User: Which surface of the target does this antibody Fv cover? The target is a helix-turn-helix motif-containing protein from Leuconostoc.

Target: MEIVNRVQHYRKQANLTQEKLAQLAHVSRKTINSLEHGHYTPSLLLALQISKILNLDINVIFSIKE

Starting design: VH: QVQLVQSGAEVKKPGASVKVSCKAFGYILTDYGMHWVRQAPGQGLEWVGWINPEYGVTRYAQKFQGRVTMTRDTSISTAYMELSRLRSDDTAVYYCARMPYGTPPGLDSWGQGTMVTVSS VL: DIQMTQSPSSVSASVGDRVTIACQASQYIRSYVNWYQQRPGKAPQLLIYKASTLQSGVPSRFSGSGSGTDFTLTINSLQPEDFATYYCQQSYDILLTFGGGTKLEIK

Expert: It covers a mostly helical surface, including target Tyr10 through Leu16, Leu24, and Lys52 through Val60, with target Asn55 in a loop. All structures and binding outcomes here are computed predictions, not measurements. Binder residues are marked heavy or light, and numbering runs sequentially along each chain.

User: Is the binder predicted to bind better with heavy Val57 to Ile and heavy Arg59 to Lys?

Expert: No, it is predicted to bind about the same, so the starting design remains the current lead. In CDR-H2, heavy Ile57 keeps the contact with target Leu16 and also reaches Leu24. Heavy Lys59 still hydrogen bonds to the target Gln13 backbone but loses arginine's packing against Ala14 and Asn15. The gain and loss may cancel.

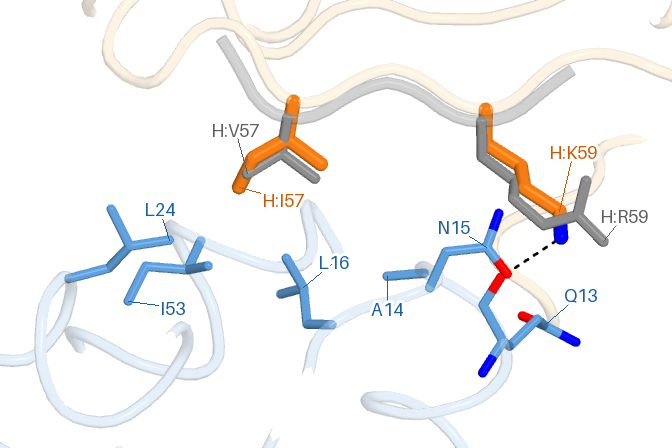
Heavy Arg59 to Lys and Val57 to Ile, with old side chains gray, new ones orange, and target residues, including Gln13, Leu16 and Leu24, blue. The close-ups each come from a single predicted structure, whose polar contacts are dashed; only those that persist from model to model count as bonds in the text.

User: I'm thinking about heavy Thr30 to Pro, heavy Trp50 to Tyr and light Ile94 to Leu. Worth it?

Expert: Probably not; binding is predicted to fall. In CDR-L3, light Leu94 loses isoleucine's contacts with target Tyr10, Leu54 and Leu56, suggesting that shape matters as well as hydrophobicity. Heavy Tyr50 hydrogen bonds to the target Leu54 backbone, whereas tryptophan bonds to Asn55. Heavy position 30 stays peripheral.

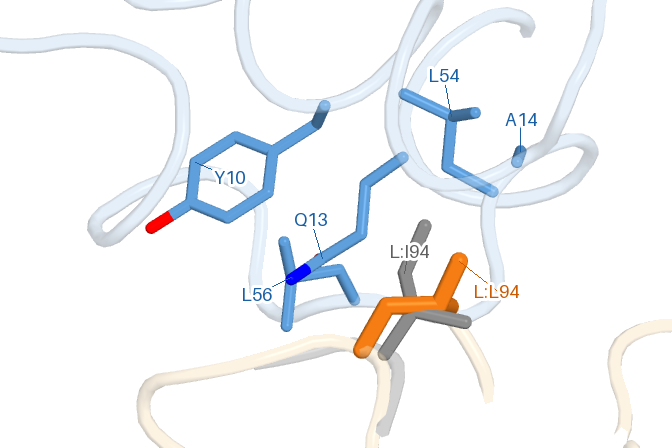
Light Ile94 to Leu, with target Tyr10, Leu54 and Leu56.

User: After heavy Gly33 to Leu and light Tyr32 to His, how well is it expected to bind?

Expert: Probably far less well. The candidate has no reliable predicted placement, so its contacts are unknown. In the current lead, light Tyr32 rests against target Asp57 and Val60, while heavy Gly33 grazes target Asn55, where a side chain may not fit.

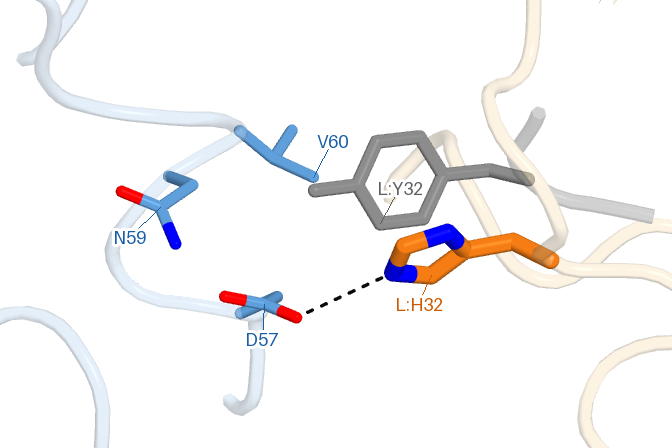
Light Tyr32 to His, with target Asp57, Asn59 and Val60.

User: Is the candidate with heavy Asn52 to Phe, heavy Arg59 to Thr and light Asp93 to Gln a downgrade?

Expert: Yes, a predicted downgrade. Heavy Phe52 touches target Lys52 and Ile53 but cannot make asparagine's hydrogen bonds to their backbone. The short heavy Thr59 retains only the target Ala14 contact. Light Gln93 adds a hydrogen bond to target His9, apparently too little to compensate.

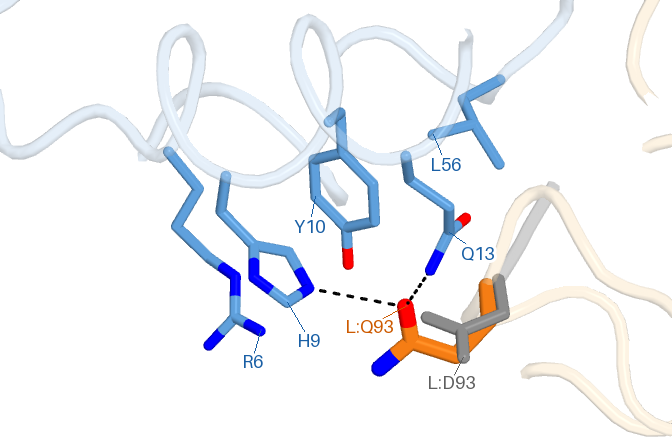
Light Asp93 to Gln, with target His9 and Gln13.

User: Do heavy Glu54 to Tyr and light Asp93 to Glu reduce predicted affinity?

Expert: No, predicted affinity seems steady, and the current lead stays. Heavy Tyr54 replaces a salt bridge to target Lys52 with packing, while light Glu93 hydrogen bonds to target Gln13 as aspartate does. That salt bridge looks dispensable.

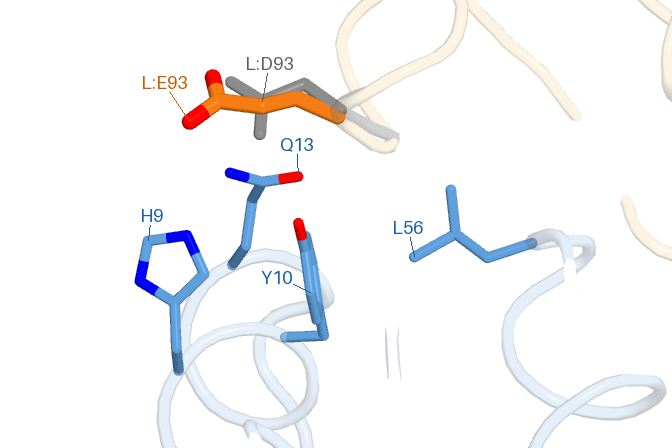
Light Asp93 to Glu, with target His9, Tyr10 and Gln13.

User: Do heavy Tyr55 to Phe, light Tyr32 to Ser and light Ile94 to Tyr undermine what the current lead does well?

Expert: Yes, they are predicted to undermine it severely, leaving no dependable bound structure. Light Tyr94 may be too bulky for isoleucine's place among target Tyr10, Leu54 and Leu56, and light Ser32 too small to cover target Val60. Heavy Phe55 drops a hydroxyl from a ring lying against target Leu24 and Ile53. The effects cannot be separated.

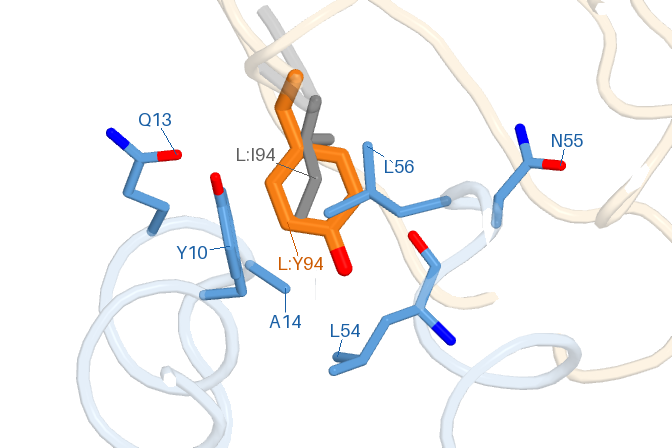
Light Ile94 to Tyr, with target Tyr10, Gln13 and Leu54.

User: Is it predicted to bind better with heavy Gly102 to Phe and heavy Pro105 to Gly?

Expert: No, predicted binding is worse. In CDR-H3, heavy Phe102 gains packing against target Leu48 and Lys52, but heavy Trp50 and Pro100 lose their hydrogen bonds to target Asn55, although heavy His35 gains one. Heavy Pro105 only skims target Asp57, yet flexible glycine there may loosen the loop.

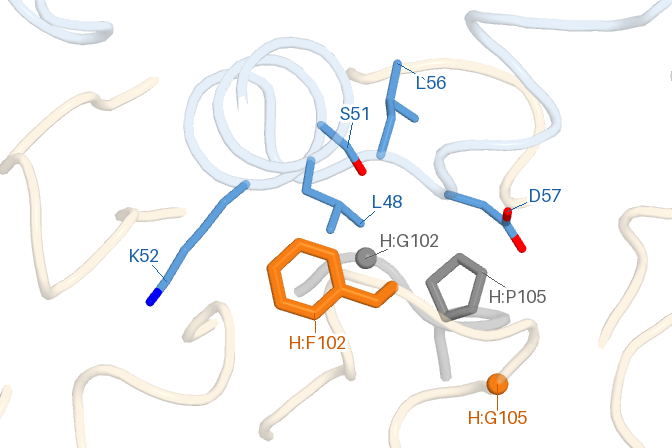
Heavy Gly102 to Phe and Pro105 to Gly, with target Leu48, Lys52 and Asp57.

User: Are heavy Thr30 to Tyr and heavy Tyr55 to Trp worth it?

Expert: Probably not; binding is predicted to fall. Heavy Trp55 adds contact with target Lys52, while heavy position 30 still hardly reaches it. Heavy Trp50 and Pro100 again lose their bonds to target Asn55, perhaps because the larger ring shifts the fit.

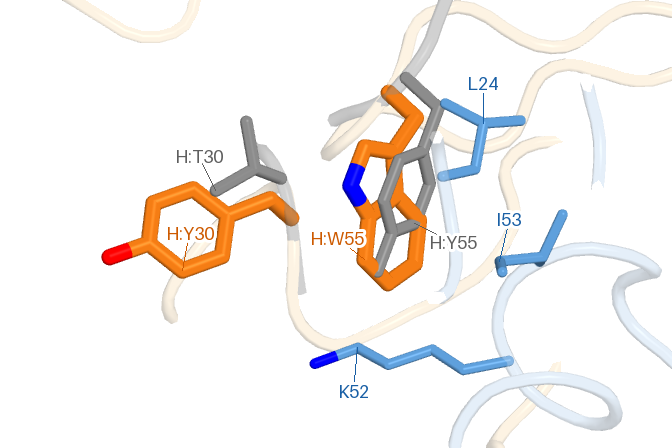
Heavy Tyr55 to Trp and Thr30 to Tyr, with target Leu24, Lys52 and Ile53.

User: How well is it expected to bind after heavy Trp50 to Met and heavy Tyr55 to Arg?

Expert: Probably far less well, and no convincing complex is predicted. The mutations remove aromatic rings that cover target Leu54 and Asn55, and Leu24 and Ile53. Methionine cannot supply tryptophan's hydrogen bond, and charged arginine may suit the hydrophobic patch poorly.

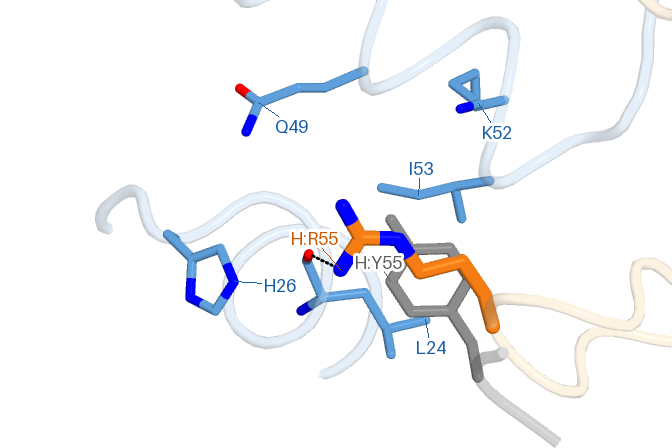
Heavy Tyr55 to Arg, with target Leu24, Lys52 and Ile53.

User: Should heavy Asn52 to Pro with heavy Tyr55 to Trp count as a downgrade?

Expert: Yes, a large predicted downgrade. Heavy Pro52 cannot donate asparagine's hydrogen bonds to the target backbone, and heavy Trp55 keeps target Leu24 but loses Ile53. The salt bridge to target Lys52 and hydrogen bonds to Asn55 also go, suggesting a displaced CDR-H2.

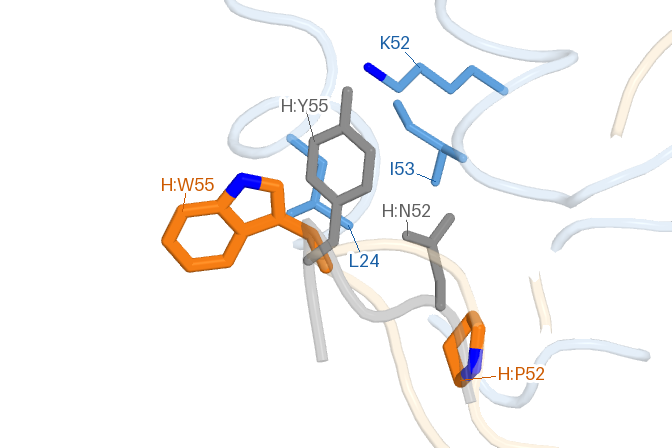
Heavy Tyr55 to Trp and Asn52 to Pro, with target Leu24, Lys52 and Ile53.

User: Do light Tyr32 to His and light Asp93 to Glu reduce computed affinity?

Expert: No, predicted affinity increases, and this candidate becomes the current lead. Light His32 keeps tyrosine's packing and adds a hydrogen bond to target Asp57, which also gains a salt bridge from light Lys50. The longer light Glu93 forms a salt bridge with target Arg6 and a hydrogen bond to His9. Both mutations appear earlier with other partners and no gain, so neither gets sole credit.

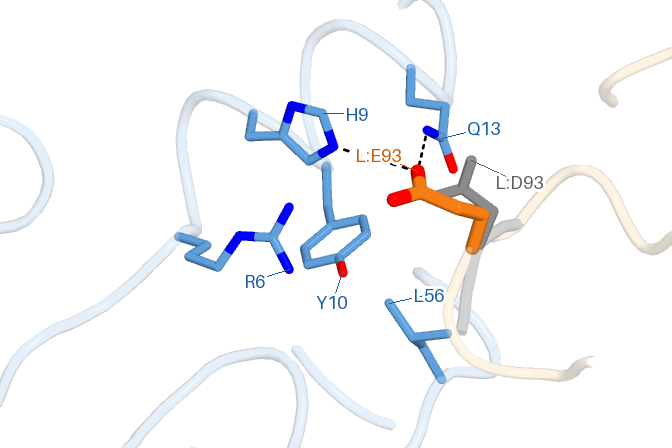
Light Asp93 to Glu, with target Arg6, His9 and Gln13.

User: Do light Tyr92 to Trp and light Ile94 to Gln undermine the current lead?

Expert: Yes, they are predicted to undermine it severely. Light Trp92 keeps its packing but loses tyrosine's hydrogen bond to target Arg6. Light Gln94 trades packing against target Ala14 and Leu54 for bonds to their backbone, which may not repay burying a polar group. Heavy Trp50 and Pro100 also lose their bonds to target Asn55.

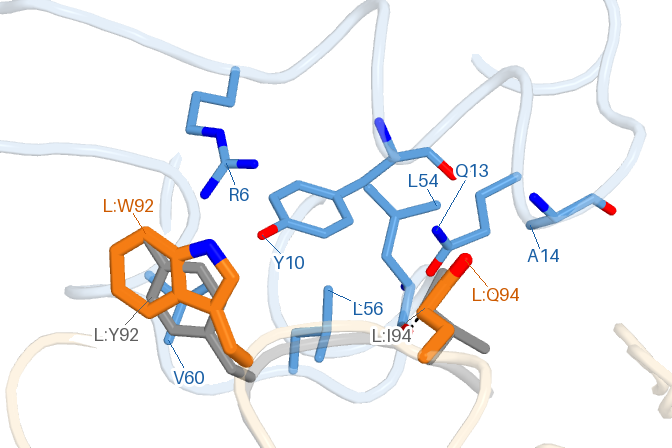
Light Ile94 to Gln and Tyr92 to Trp, with target Arg6, Ala14 and Leu54.

User: Is predicted binding better with heavy Gly33 to Asp and heavy Val57 to Thr?

Expert: No, it is predicted to be far worse, with no trustworthy placement. Heavy Thr57 puts a hydroxyl where valine meets target Leu16. As with the earlier leucine, heavy Asp33 may crowd target Asn55, though neither replacement of that glycine appears alone.

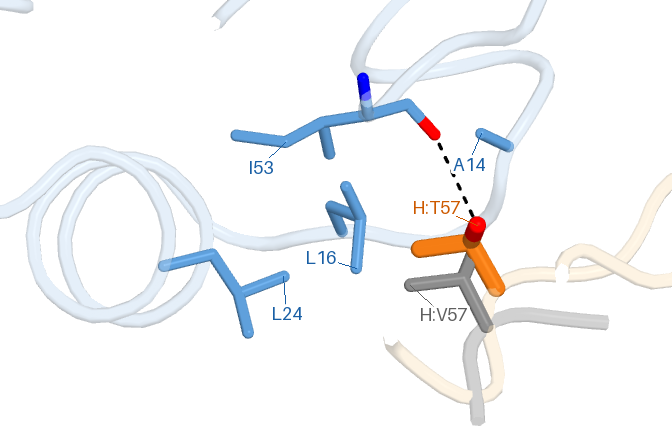
Heavy Val57 to Thr, with target Leu16 and Leu24.

User: How about heavy Tyr101 to Phe and heavy Gly102 to Tyr? Worth it?

Expert: Probably, yes. A gain is predicted, and both join the current lead. Heavy Phe101 preserves contact with target Lys52 and Asn55. Where glycine only brushes the surface, heavy Tyr102 lies against target Leu48 and Lys52, and its backbone hydrogen bonds to target Ser51 and Ile58. Filling that space plausibly helps; the earlier heavy Phe102 candidate may suffer from also losing heavy Pro105.

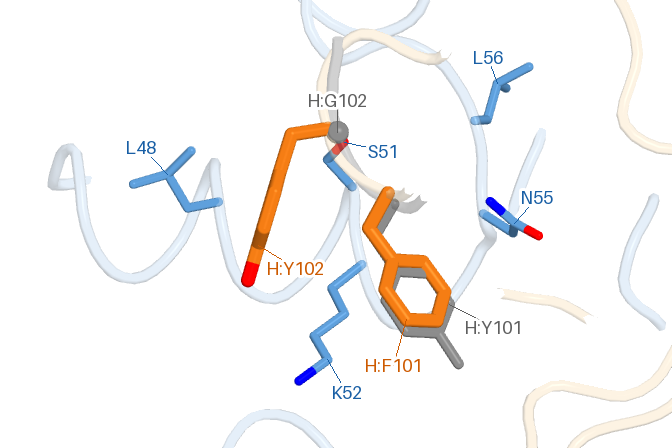
Heavy Gly102 to Tyr and Tyr101 to Phe, with target Leu48, Ser51 and Lys52.

User: After heavy Arg59 to Ile and heavy Pro104 to Arg, how well is it expected to bind?

Expert: It is predicted to bind far less well. Heavy Ile59 loses the bond to the target Gln13 backbone and the contact with Asn15. Heavy Pro104 sits against target Asp57, but arginine finds no lasting contact despite its complementary charge. Heavy Trp50 also loses its bond to target Asn55.

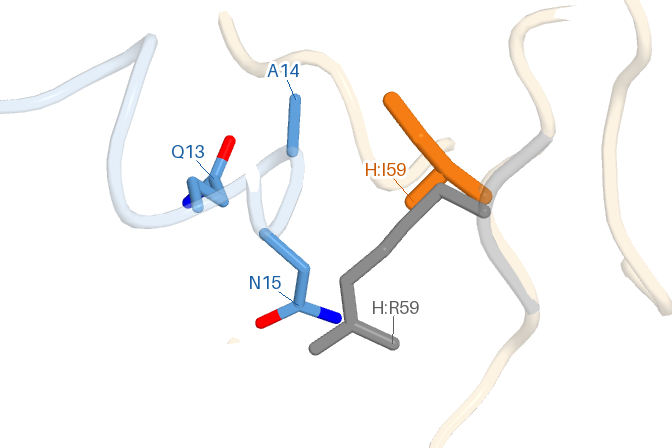
Heavy Arg59 to Ile, with target Gln13, Ala14 and Asn15.

User: Is heavy Pro100 to His with heavy Pro104 to Lys a downgrade?

Expert: Yes, a large one is predicted. Heavy His100 keeps the backbone bond to target Asn55, while heavy Lys104 loses proline's contact with target Asp57. The contacts hardly explain so large a fall; the prolines may hold CDR-H3 in shape.

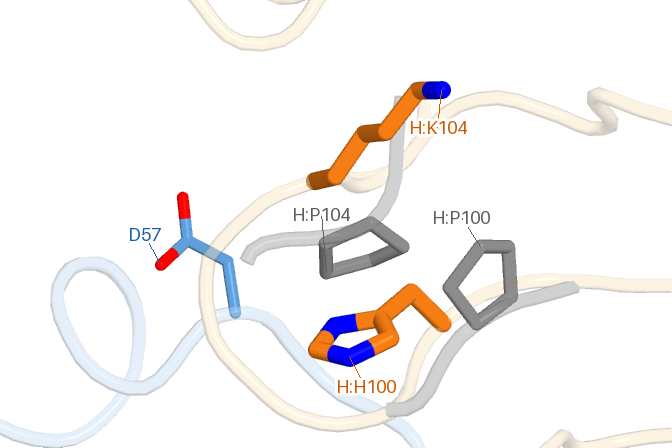
Heavy Pro100 to His and Pro104 to Lys, with target Asp57.

User: Do heavy Met99 to Lys, light Ser31 to Ile and light His32 to Tyr reduce predicted affinity?

Expert: No, modelled affinity rises, and all three enter the current lead. Heavy Lys99 keeps methionine's packing against target Asn55 and adds hydrogen bonds to it, a plausible but unisolated source of the gain. Light position 31 makes no stable contact either way, and the restored light Tyr32 keeps its packing without histidine's bond to target Asp57.

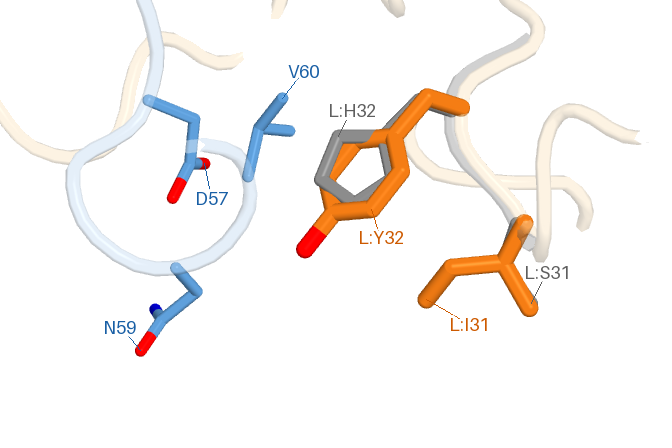
Light His32 to Tyr and Ser31 to Ile, with target Asp57, Asn59 and Val60.

User: Do heavy Tyr55 to Phe, heavy Val57 to Met and light Tyr32 to Leu undermine the current lead?

Expert: Yes, a large loss is predicted. Heavy Phe55 loses target Lys52, while heavy Met57 adds target Ile53. Light Leu32 no longer covers target Asp57, whose salt bridge to light Lys50 also disappears, so a ring may be needed to support that edge.

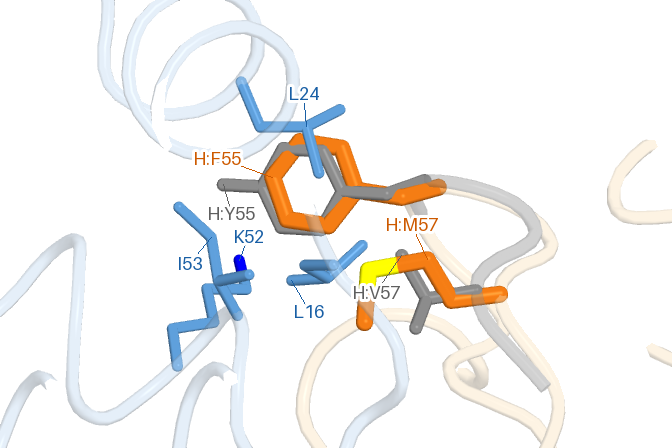
Heavy Tyr55 to Phe and Val57 to Met, with target Leu16, Leu24, Lys52 and Ile53.

User: Which design is best overall, and what does this target want?

Expert: The best carries heavy Lys99, Phe101 and Tyr102 with light Ile31 and Glu93, and is predicted to bind far better than the start.

Final design: VH: QVQLVQSGAEVKKPGASVKVSCKAFGYILTDYGMHWVRQAPGQGLEWVGWINPEYGVTRYAQKFQGRVTMTRDTSISTAYMELSRLRSDDTAVYYCARKPFYTPPGLDSWGQGTMVTVSS VL: DIQMTQSPSSVSASVGDRVTIACQASQYIRIYVNWYQQRPGKAPQLLIYKASTLQSGVPSRFSGSGSGTDFTLTINSLQPEDFATYYCQQSYEILLTFGGGTKLEIK

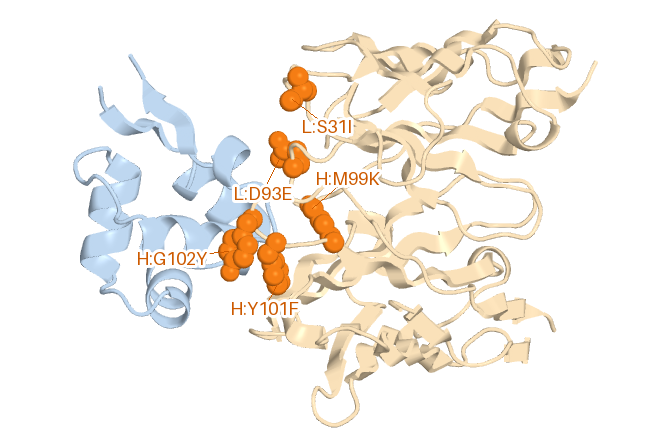
The final complex, with the target pale blue, the binder pale orange and side chains that differ from the start as orange spheres.

The predictions favor surrounding target Asn55 with hydrogen bonds from heavy His35, Trp50, Lys99 and the Pro100 backbone. They favor donors to the target backbone at heavy Asn52 and Arg59, and light Glu93 reaching target His9 and Gln13. For packing, they favor light Ile94 against target Tyr10 and Leu54, and rings at heavy 55, 101 and 102 and light 32 and 92.

Although mutations in combination leave individual blame uncertain, the predictions argue against adding a side chain at heavy Gly33, replacing the CDR-H3 prolines or light Ile94, and gaining contacts at the expense of the bonds to target Asn55.